Substitutions in an antibody Fv against a Hymenobacter STAS/SEC14 domain protein

The binder covered a mostly helical surface of a STAS/SEC14 domain-containing protein from Hymenobacter, where exposed hydrophobic side chains lay beside polar ones and a short loop. The structures and binding effects described here all came from computation, and none was measured.

Target sequence: MLDNPALLILGSTPALSVYYDAENQWLYADWQGAYKAGTAHRSAQLLVQCLQSYPCQKLLNSTLQVTSSWNGKEKWAGETLFPLLASFGIRYIACVYSKQWPARHSLDVAMEYTTQPFIVSFDDLATAYSWLQQTG

Starting Fv: VH: EVQLVESGGGLVQPGGSLRLSCAASGFTFSNNAIHWVRQAPGKGLEWVAKIYPGVGVTYYADSVKGRFTISADTSKNTAYLQMNSLRAEDTAVYYCSRSDLRLVDLGLDYWGQGTLVTVSS VL: DIQMTQSPSSLSASVGDRVTITCRASQDDDILVAWYQQKPGKAPKLLIYSDDTLASGVPSRFSGSRSGTDFTLTISSLQPEDFATYYCQQSWDSAPRTFGQGTKVEIK

The two are predicted to dock like this:
Amino acid sequence: MLDNPALLILGSTPALSVYYDAENQWLYADWQGAYKAGTAHRSAQLLVQCLQSYPCQKLLNSTLQVTSSWNGKEKWAGETLFPLLASFGIRYIACVYSKQWPARHSLDVAMEYTTQPFIVSFDDLATAYSWLQQTG
Amino acid sequence: EVQLVESGGGLVQPGGSLRLSCAASGFTFSNNAIHWVRQAPGKGLEWVAKIYPGVGVTYYADSVKGRFTISADTSKNTAYLQMNSLRAEDTAVYYCSRSDLRLVDLGLDYWGQGTLVTVSS
Amino acid sequence: DIQMTQSPSSLSASVGDRVTITCRASQDDDILVAWYQQKPGKAPKLLIYSDDTLASGVPSRFSGSRSGTDFTLTISSLQPEDFATYYCQQSWDSAPRTFGQGTKVEIK
Repeated sequence: MLDNPALLILGSTPALSVYYDAENQWLYADWQGAYKAGTAHRSAQLLVQCLQSYPCQKLLNSTLQVTSSWNGKEKWAGETLFPLLASFGIRYIACVYSKQWPARHSLDVAMEYTTQPFIVSFDDLATAYSWLQQTG
Repeated sequence: EVQLVESGGGLVQPGGSLRLSCAASGFTFSNNAIHWVRQAPGKGLEWVAKIYPGVGVTYYADSVKGRFTISADTSKNTAYLQMNSLRAEDTAVYYCSRSDLRLVDLGLDYWGQGTLVTVSS
Repeated sequence: DIQMTQSPSSLSASVGDRVTITCRASQDDDILVAWYQQKPGKAPKLLIYSDDTLASGVPSRFSGSRSGTDFTLTISSLQPEDFATYYCQQSWDSAPRTFGQGTKVEIK
């Protein structure tokens, strides 16, 4: 994904890099590392700003490189962050699981709180990417 | 110009109900969260509830959970606070205010004039 | 809930004085702080959000900062219109959005 010449980096925080995929016309959010206090709001702000600058209906959301649980932010992600993205136009999210159990579990918990947008989770980036191309 | 106008305040007995309205104009309603903040006579500010009007997501202070319900009608650019099981400690001026969702709801930048709710026998 | 403890509860100052008001959060968990000014009989007015970002139309004599869980509002040179009550408010990611108890700034 990072060696795709159609990817434009839009911004980053210590926990998140956001790209625009010009070929597919969607946002790619690449999360990484262990959860640290003070980063969730800044990363959410970055995502919303990127979506306003590059309006689209699809998000490729990778937590593959996340190494810890989300430290209680699972409910917030499911009830607030994902619906917030939907209110700015996102209709489909492909999520990629982390290989680390605590982070993997956190995504499952977040999905239990999520009512919108339409989200499907995958074990690998290539499968998520292919699904997102064919959806909609 | 941005405006928020509260209405529906009044005198009500303990255990009673009241519905407040917050009519909004001059901004894109769905790009903003709507909040209720109250202030008891001679006291400080207390945040009560918020709603994201476009998607209907709501949050409440612990002091009002189960008794108050915030809602919004995007076709009328109006938010509501349904207050049930009112108690004397709910007596306050109730303000509605907004925050910009593009900033992930960090500041209450516009406020209405407030509407007084008095809960007493 | 995160509690915001504001100090002092009141202060007396003269025009031209530097005024500092502090707010301490009970926990450090992705909070950001906003500051409001309120005059008697009026709705509050936003001064600062995101700890240190000046709201539109607010004079540059107002500033905000943080150190850990301590958040500070500073008025560099107090003006006659600045005599008011000031509140901090924490931004919690899912609620509640608790306010400090307030600081009344009075003329000396």

Binder residues are marked HC (heavy chain) or LC (light chain) and numbered sequentially along each chain; unmarked residues belong to the target. At the start, CDR-H2 lay against Thr80, Pro83 and Ser87, while CDR-H3 reached His41, Ala44, Gln45, Gln52, Leu84 and Phe88. The light chain met the Tyr35–Gly38 loop and Lys73. Each mutant was made from, and compared with, the best design so far, called the baseline.

1. The LC Asp93Gly mutant looked like a large improvement in predicted binding. In CDR-L3, the aspartate had rested against Lys73, whereas glycine only grazed Trp76 and Thr80. These contacts did not explain the gain, though the carboxylate may have been costly to confine at the interface. This mutant became the baseline.

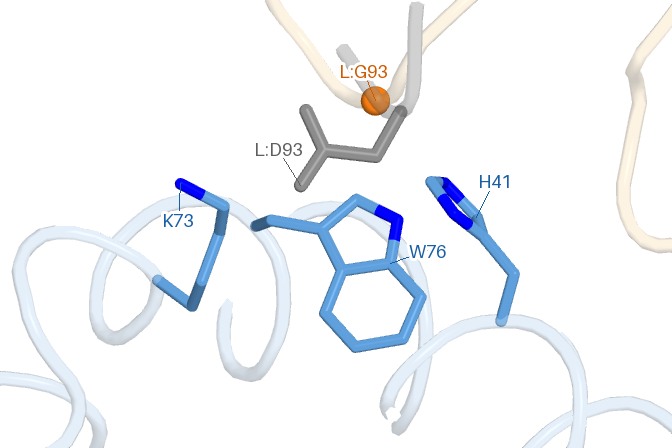
LC Asp93Gly is shown near His41, Lys73 and Trp76, with the old side chain in gray, the new in orange and target residues in blue. These views use one predicted model apiece and draw its polar contacts as dashes; the discussion ignores those that don't recur across predictions.

2. For the HC Leu101Arg mutant, predicted binding deteriorated sharply. The CDR-H3 leucine had packed against Leu84 and Phe88, and with arginine the complex could not be modelled reliably. A charged group probably suited this hydrophobic patch poorly. The leucine stayed.

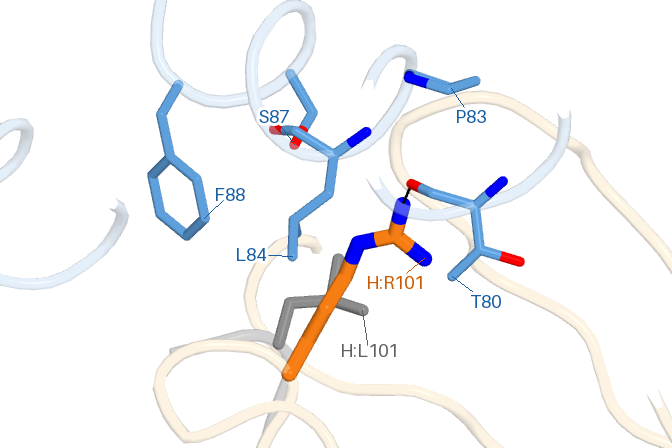
HC Leu101Arg is shown with Pro83, Leu84, Ser87 and Phe88.

3. Against the baseline, LC Asp30Met lost on predicted affinity. The CDR-L1 aspartate had hydrogen-bonded to Tyr35 and the Gly38 backbone. Methionine gave up both bonds, while still touching Ala37 and Lys73, reaching Asn71 and adding a backbone hydrogen bond to Lys73. The new contacts apparently could not replace a carboxylate accepting hydrogen bonds from the loop, and aspartate was kept.

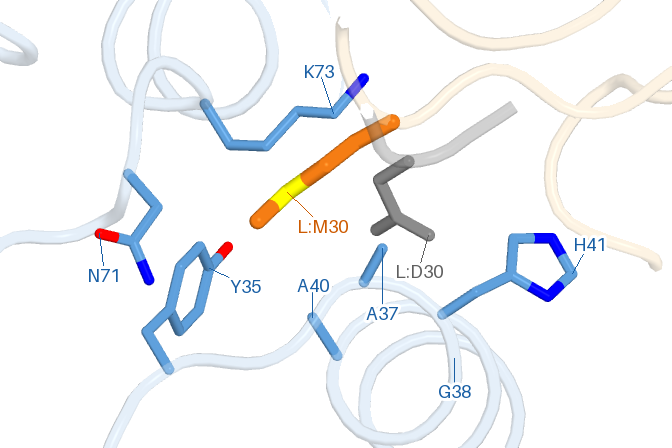
LC Asp30Met is shown with Tyr35, Ala37, Gly38, Asn71 and Lys73.

4. With LC Leu32Tyr, the baseline's computed affinity was retained. Both side chains lay against His41 from CDR-L1. Elsewhere, LC Asp29 gained a salt bridge to Lys73 and HC Leu103 lost its backbone hydrogen bond to Gln45, changes that may have offset each other. The substitution was not carried forward.

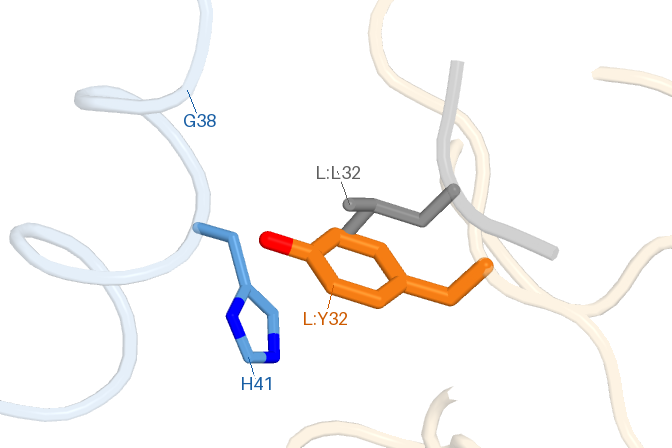
LC Leu32Tyr is shown beside Gly38 and His41.

5. The binder with LC Ser94Leu was predicted to be a much weaker hit than the baseline. This CDR-L3 serine had sat lightly against Lys75, Trp76, Glu79 and Thr80; leucine pressed on Lys75 and Trp76. Closer contact did not help, perhaps because a bulky nonpolar group crowded a largely polar spot. Serine remained.

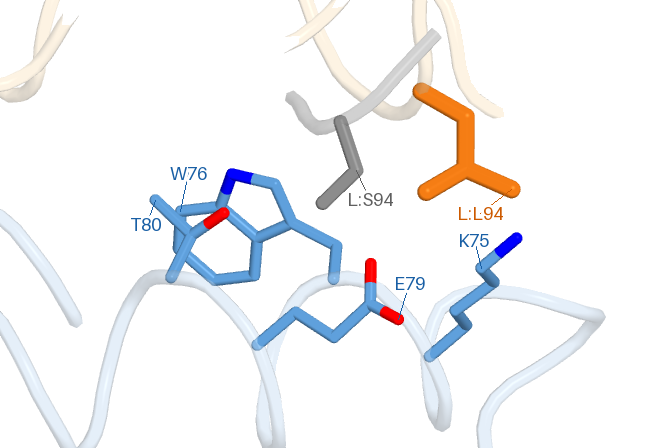
LC Ser94Leu is shown among Lys75, Trp76, Glu79 and Thr80.

6. Carrying HC Asp105Thr, the binder outperformed the baseline in modelled binding. The CDR-H3 aspartate had found no stable partner on the target, but threonine packed against His41. Backbone hydrogen bonds to Gln45 shifted from HC Leu103 to HC Arg102 and HC Val104, while HC Tyr52 lost contact with Leu84 and HC Val55 lost its backbone bond to Gln116. Trading an idle charge for a compact, neutral contact plausibly helped. This became the baseline.

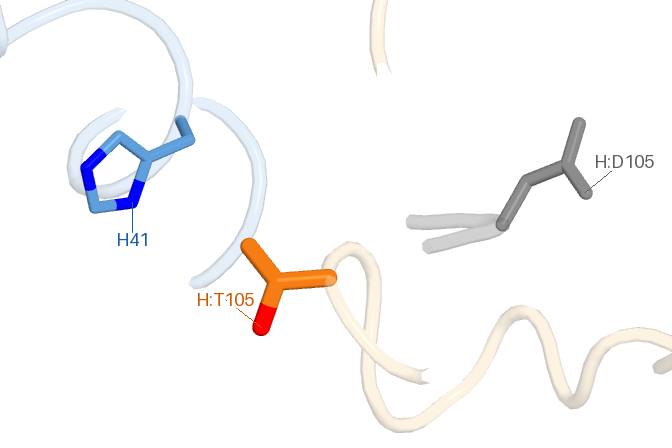
HC Asp105Thr is shown beside His41, with the old binder laid onto the new pose.

7. The HC Asn31Gly mutant looked like a wash for predicted binding. Asparagine in CDR-H1 had leaned on Phe88, which glycine merely brushed. The polar amide therefore seemed to have contributed little, and the baseline stood.

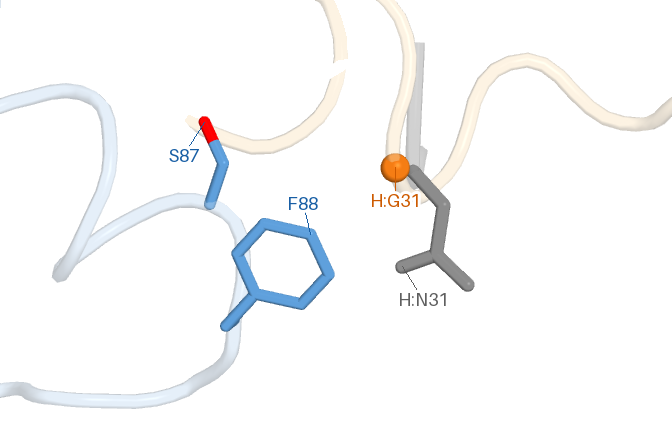
HC Asn31Gly is shown near Ser87 and Phe88.

8. For HC Asn31Leu, predicted binding improved. Leucine met Phe88 just as asparagine had, so the likely difference was chemical: a hydrocarbon side chain can cover an aromatic ring without stripping water from an amide. This mutant became the baseline.

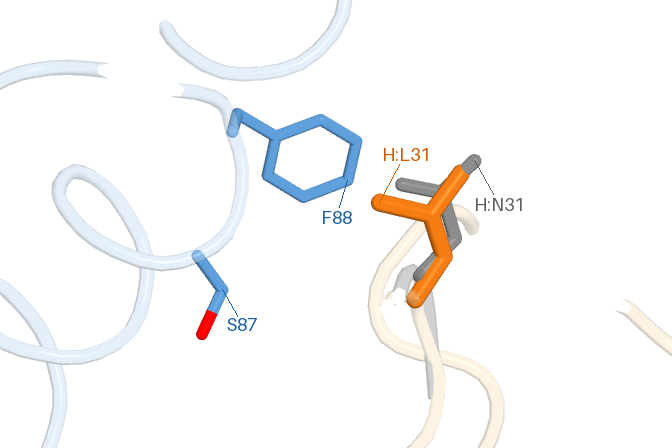
HC Asn31Leu is shown near Ser87 and Phe88.

9. Against the baseline, HC Thr105Glu lost ground in computed affinity. Glutamate gave up the His41 contact and settled on no other, and the backbone bonds from HC Arg102 and HC Val104 to Gln45 disappeared. Both acidic residues had now fared worse than threonine, suggesting that negative charge was unhelpful here. Threonine was kept.

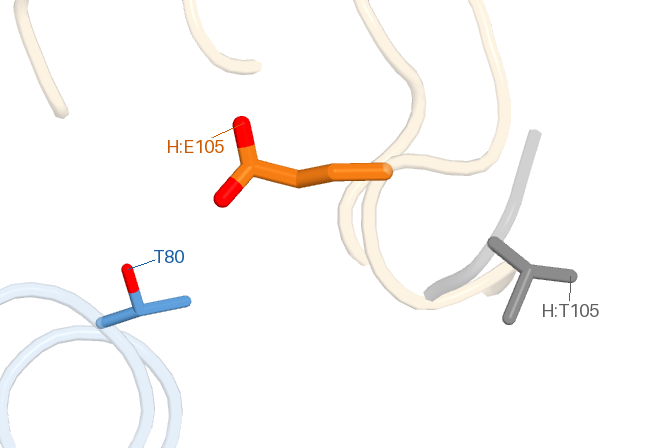
HC Thr105Glu is shown with Thr80, with the old binder laid onto the new pose.

10. With LC Asp29Gln, predicted affinity stayed at the baseline level. Both residues hydrogen-bonded to Lys73 through the CDR-L1 backbone, which may explain why the side chain mattered little. HC Val104 also gained contact with Leu84, but the substitution was not adopted.

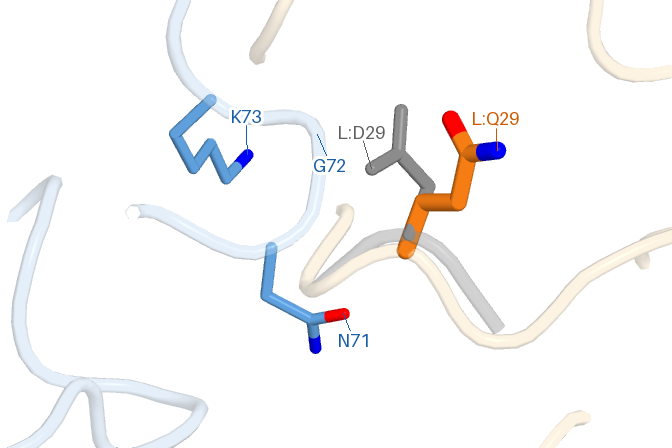
LC Asp29Gln is shown beside Asn71, Gly72 and Lys73.

11. The binder with HC Leu101Ala was a far weaker predicted hit than the baseline. Leucine had covered Leu84 and Phe88, and alanine, like arginine, yielded no trustworthy arrangement of the complex. Being nonpolar was apparently insufficient; the side chain also needed enough bulk to cover the patch. Leucine again stayed.

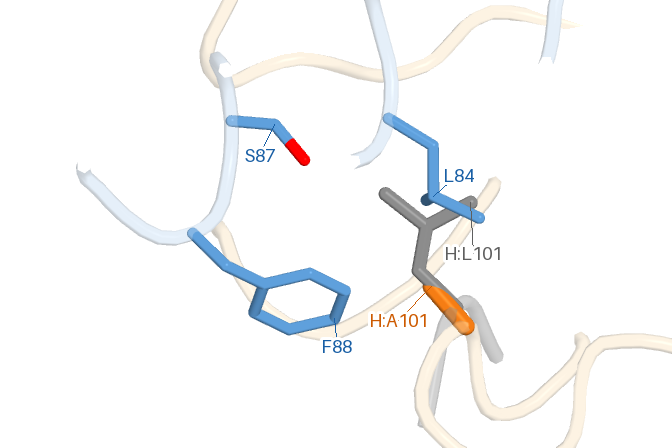
HC Leu101Ala is shown with Leu84, Ser87 and Phe88.

12. Carrying HC Tyr52Phe, HC Val57Ile and LC Arg97Tyr together, the binder outperformed the baseline in predicted binding. Each position kept its partners: in CDR-H2, HC Phe52 lay on Pro83 and HC Ile57 on Pro83 and Gln116, while LC Tyr97 in CDR-L3 skimmed Thr80. HC Val55 regained its backbone bond to Gln116 and HC Val104 reached Leu84, although both CDR-H3 backbone bonds to Gln45 were lost. A more hydrophobic surface around Pro83 or the removal of a charge could have helped, but no substitution was tested alone. All three entered the baseline.

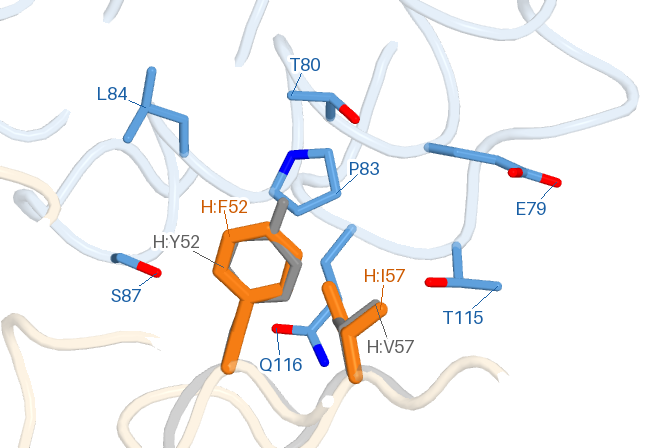
HC Tyr52Phe and HC Val57Ile are shown with Thr80, Pro83, Leu84 and Gln116.

13. The LC Ala95His mutant looked about even with the baseline in modelled binding. Histidine preserved the CDR-L3 backbone bond to Lys75 and added packing and a hydrogen bond with Glu79; the two backbone bonds to Gln45 also returned. Such polar contacts may simply have replaced bonds to water. Alanine was kept.

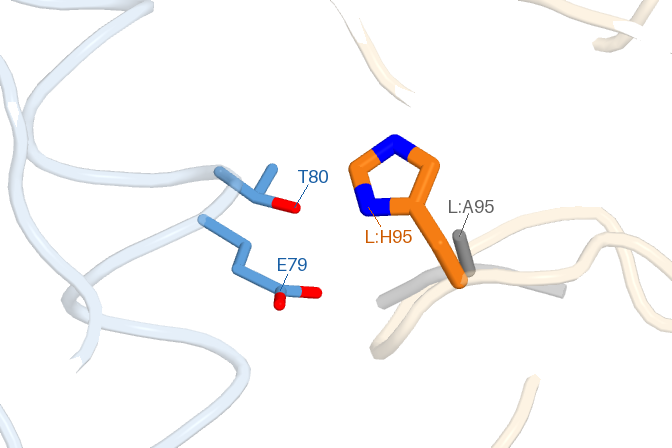
LC Ala95His is shown beside Glu79 and Thr80.

14. For HC Val104Thr, predicted binding persisted essentially unchanged. The CDR-H3 valine had touched Ala44, Gln45, Val48 and Leu84. Threonine, similar in shape, lost Ala44 but bonded to Gln45 through both side chain and backbone, and HC Arg102 regained its backbone bond there. Polar gains perhaps balanced hydrophobic losses, and valine stayed.

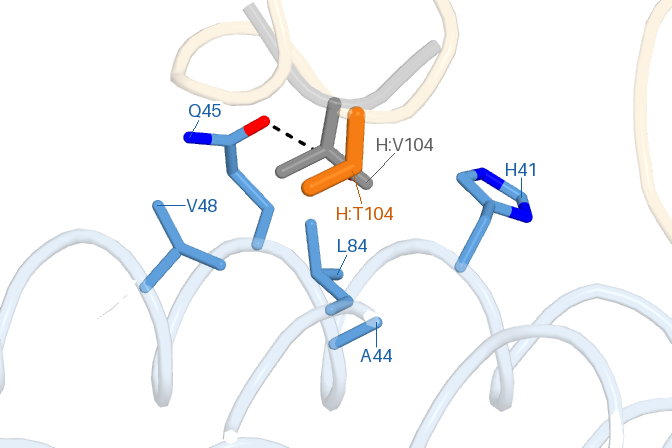
HC Val104Thr is shown among Ala44, Gln45, Val48 and Leu84.

15. Against the baseline, LC Gly93Tyr tied on computed affinity. Tyrosine kept the backbone bond that glycine now made to Thr80, lay against Lys73 and Trp76, and hydrogen-bonded to the Gly72 backbone. LC Asp29 and LC Asp30 lost their backbone bonds to Lys73; the former gained a salt bridge to it, and the latter contacted Gly38 and bonded to the Thr39 backbone. Since a large ring was tolerated, the earlier gain probably owed more to removing aspartate than to glycine's size. Glycine was retained.

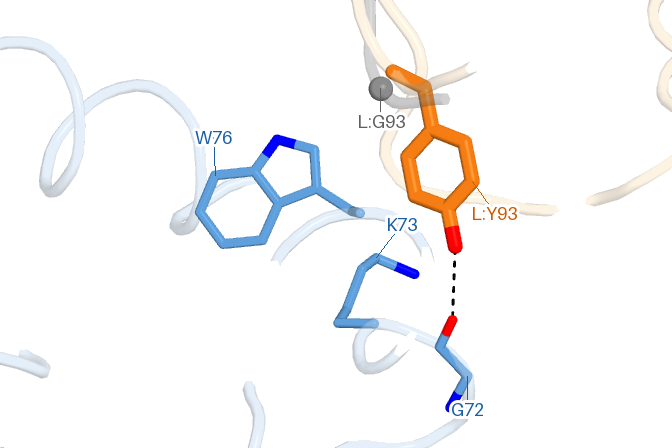
LC Gly93Tyr is shown with Gly72, Lys73 and Trp76.

16. With LC Leu32Tyr on this later baseline, predicted affinity again held steady. Tyrosine added a hydrogen bond to the packing that leucine had made with His41. HC Val104 also reached His41 and both backbone bonds to Gln45 reappeared, while LC Asp29 lost its backbone bond to Lys73. The exchange brought no evident benefit, so leucine remained.

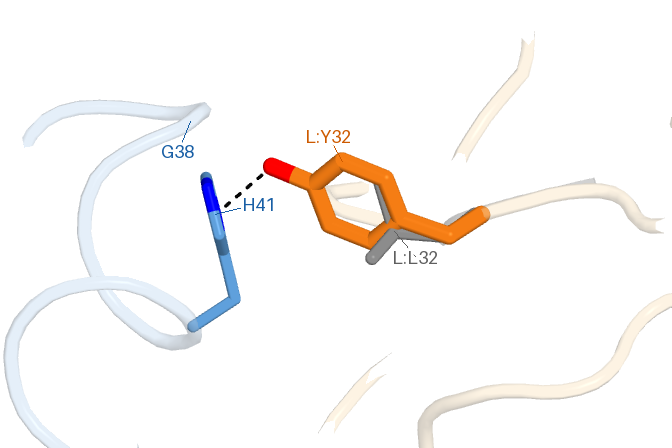
LC Leu32Tyr is shown on the later baseline beside Gly38 and His41.

The best design overall was mutant 12, carrying HC Asn31Leu, Tyr52Phe, Val57Ile and Asp105Thr, with LC Asp93Gly and Arg97Tyr. Its interface was modelled with confidence, and its predicted binding far exceeded that of the starting Fv.

Final Fv: VH: EVQLVESGGGLVQPGGSLRLSCAASGFTFSLNAIHWVRQAPGKGLEWVAKIFPGVGITYYADSVKGRFTISADTSKNTAYLQMNSLRAEDTAVYYCSRSDLRLVTLGLDYWGQGTLVTVSS VL: DIQMTQSPSSLSASVGDRVTITCRASQDDDILVAWYQQKPGKAPKLLIYSDDTLASGVPSRFSGSRSGTDFTLTISSLQPEDFATYYCQQSWGSAPYTFGQGTKVEIK

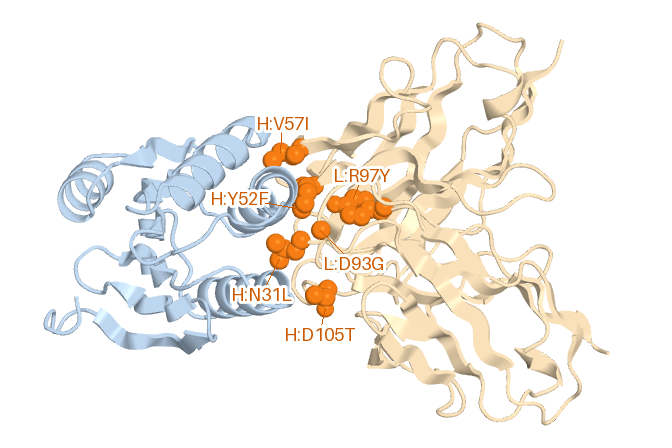
The whole final complex is shown with the target in pale blue, the binder in pale orange and the side chains that differ from the start as orange spheres.

For this target, the predictions favored hydrophobic cover over Leu84 and Phe88, with leucine at HC 101 and HC 31. Phenylalanine at HC 52 and isoleucine at HC 57 lay over Pro83, though these were supported only jointly with LC Tyr97. Polar sites favored specific partners: aspartate at LC 30 for Tyr35 and the Gly38 backbone, neutral threonine at HC 105 against His41, and small serine at LC 94 beside Lys75. The predictions argued against charging or shortening HC 101, placing acids at HC 105 or aspartate at LC 93, removing the LC 30 carboxylate, and adding hydrophobic bulk at LC 94. Extra hydrogen bonds from LC 32, LC 93, LC 95 or HC 104 were tolerated but brought no predicted gain.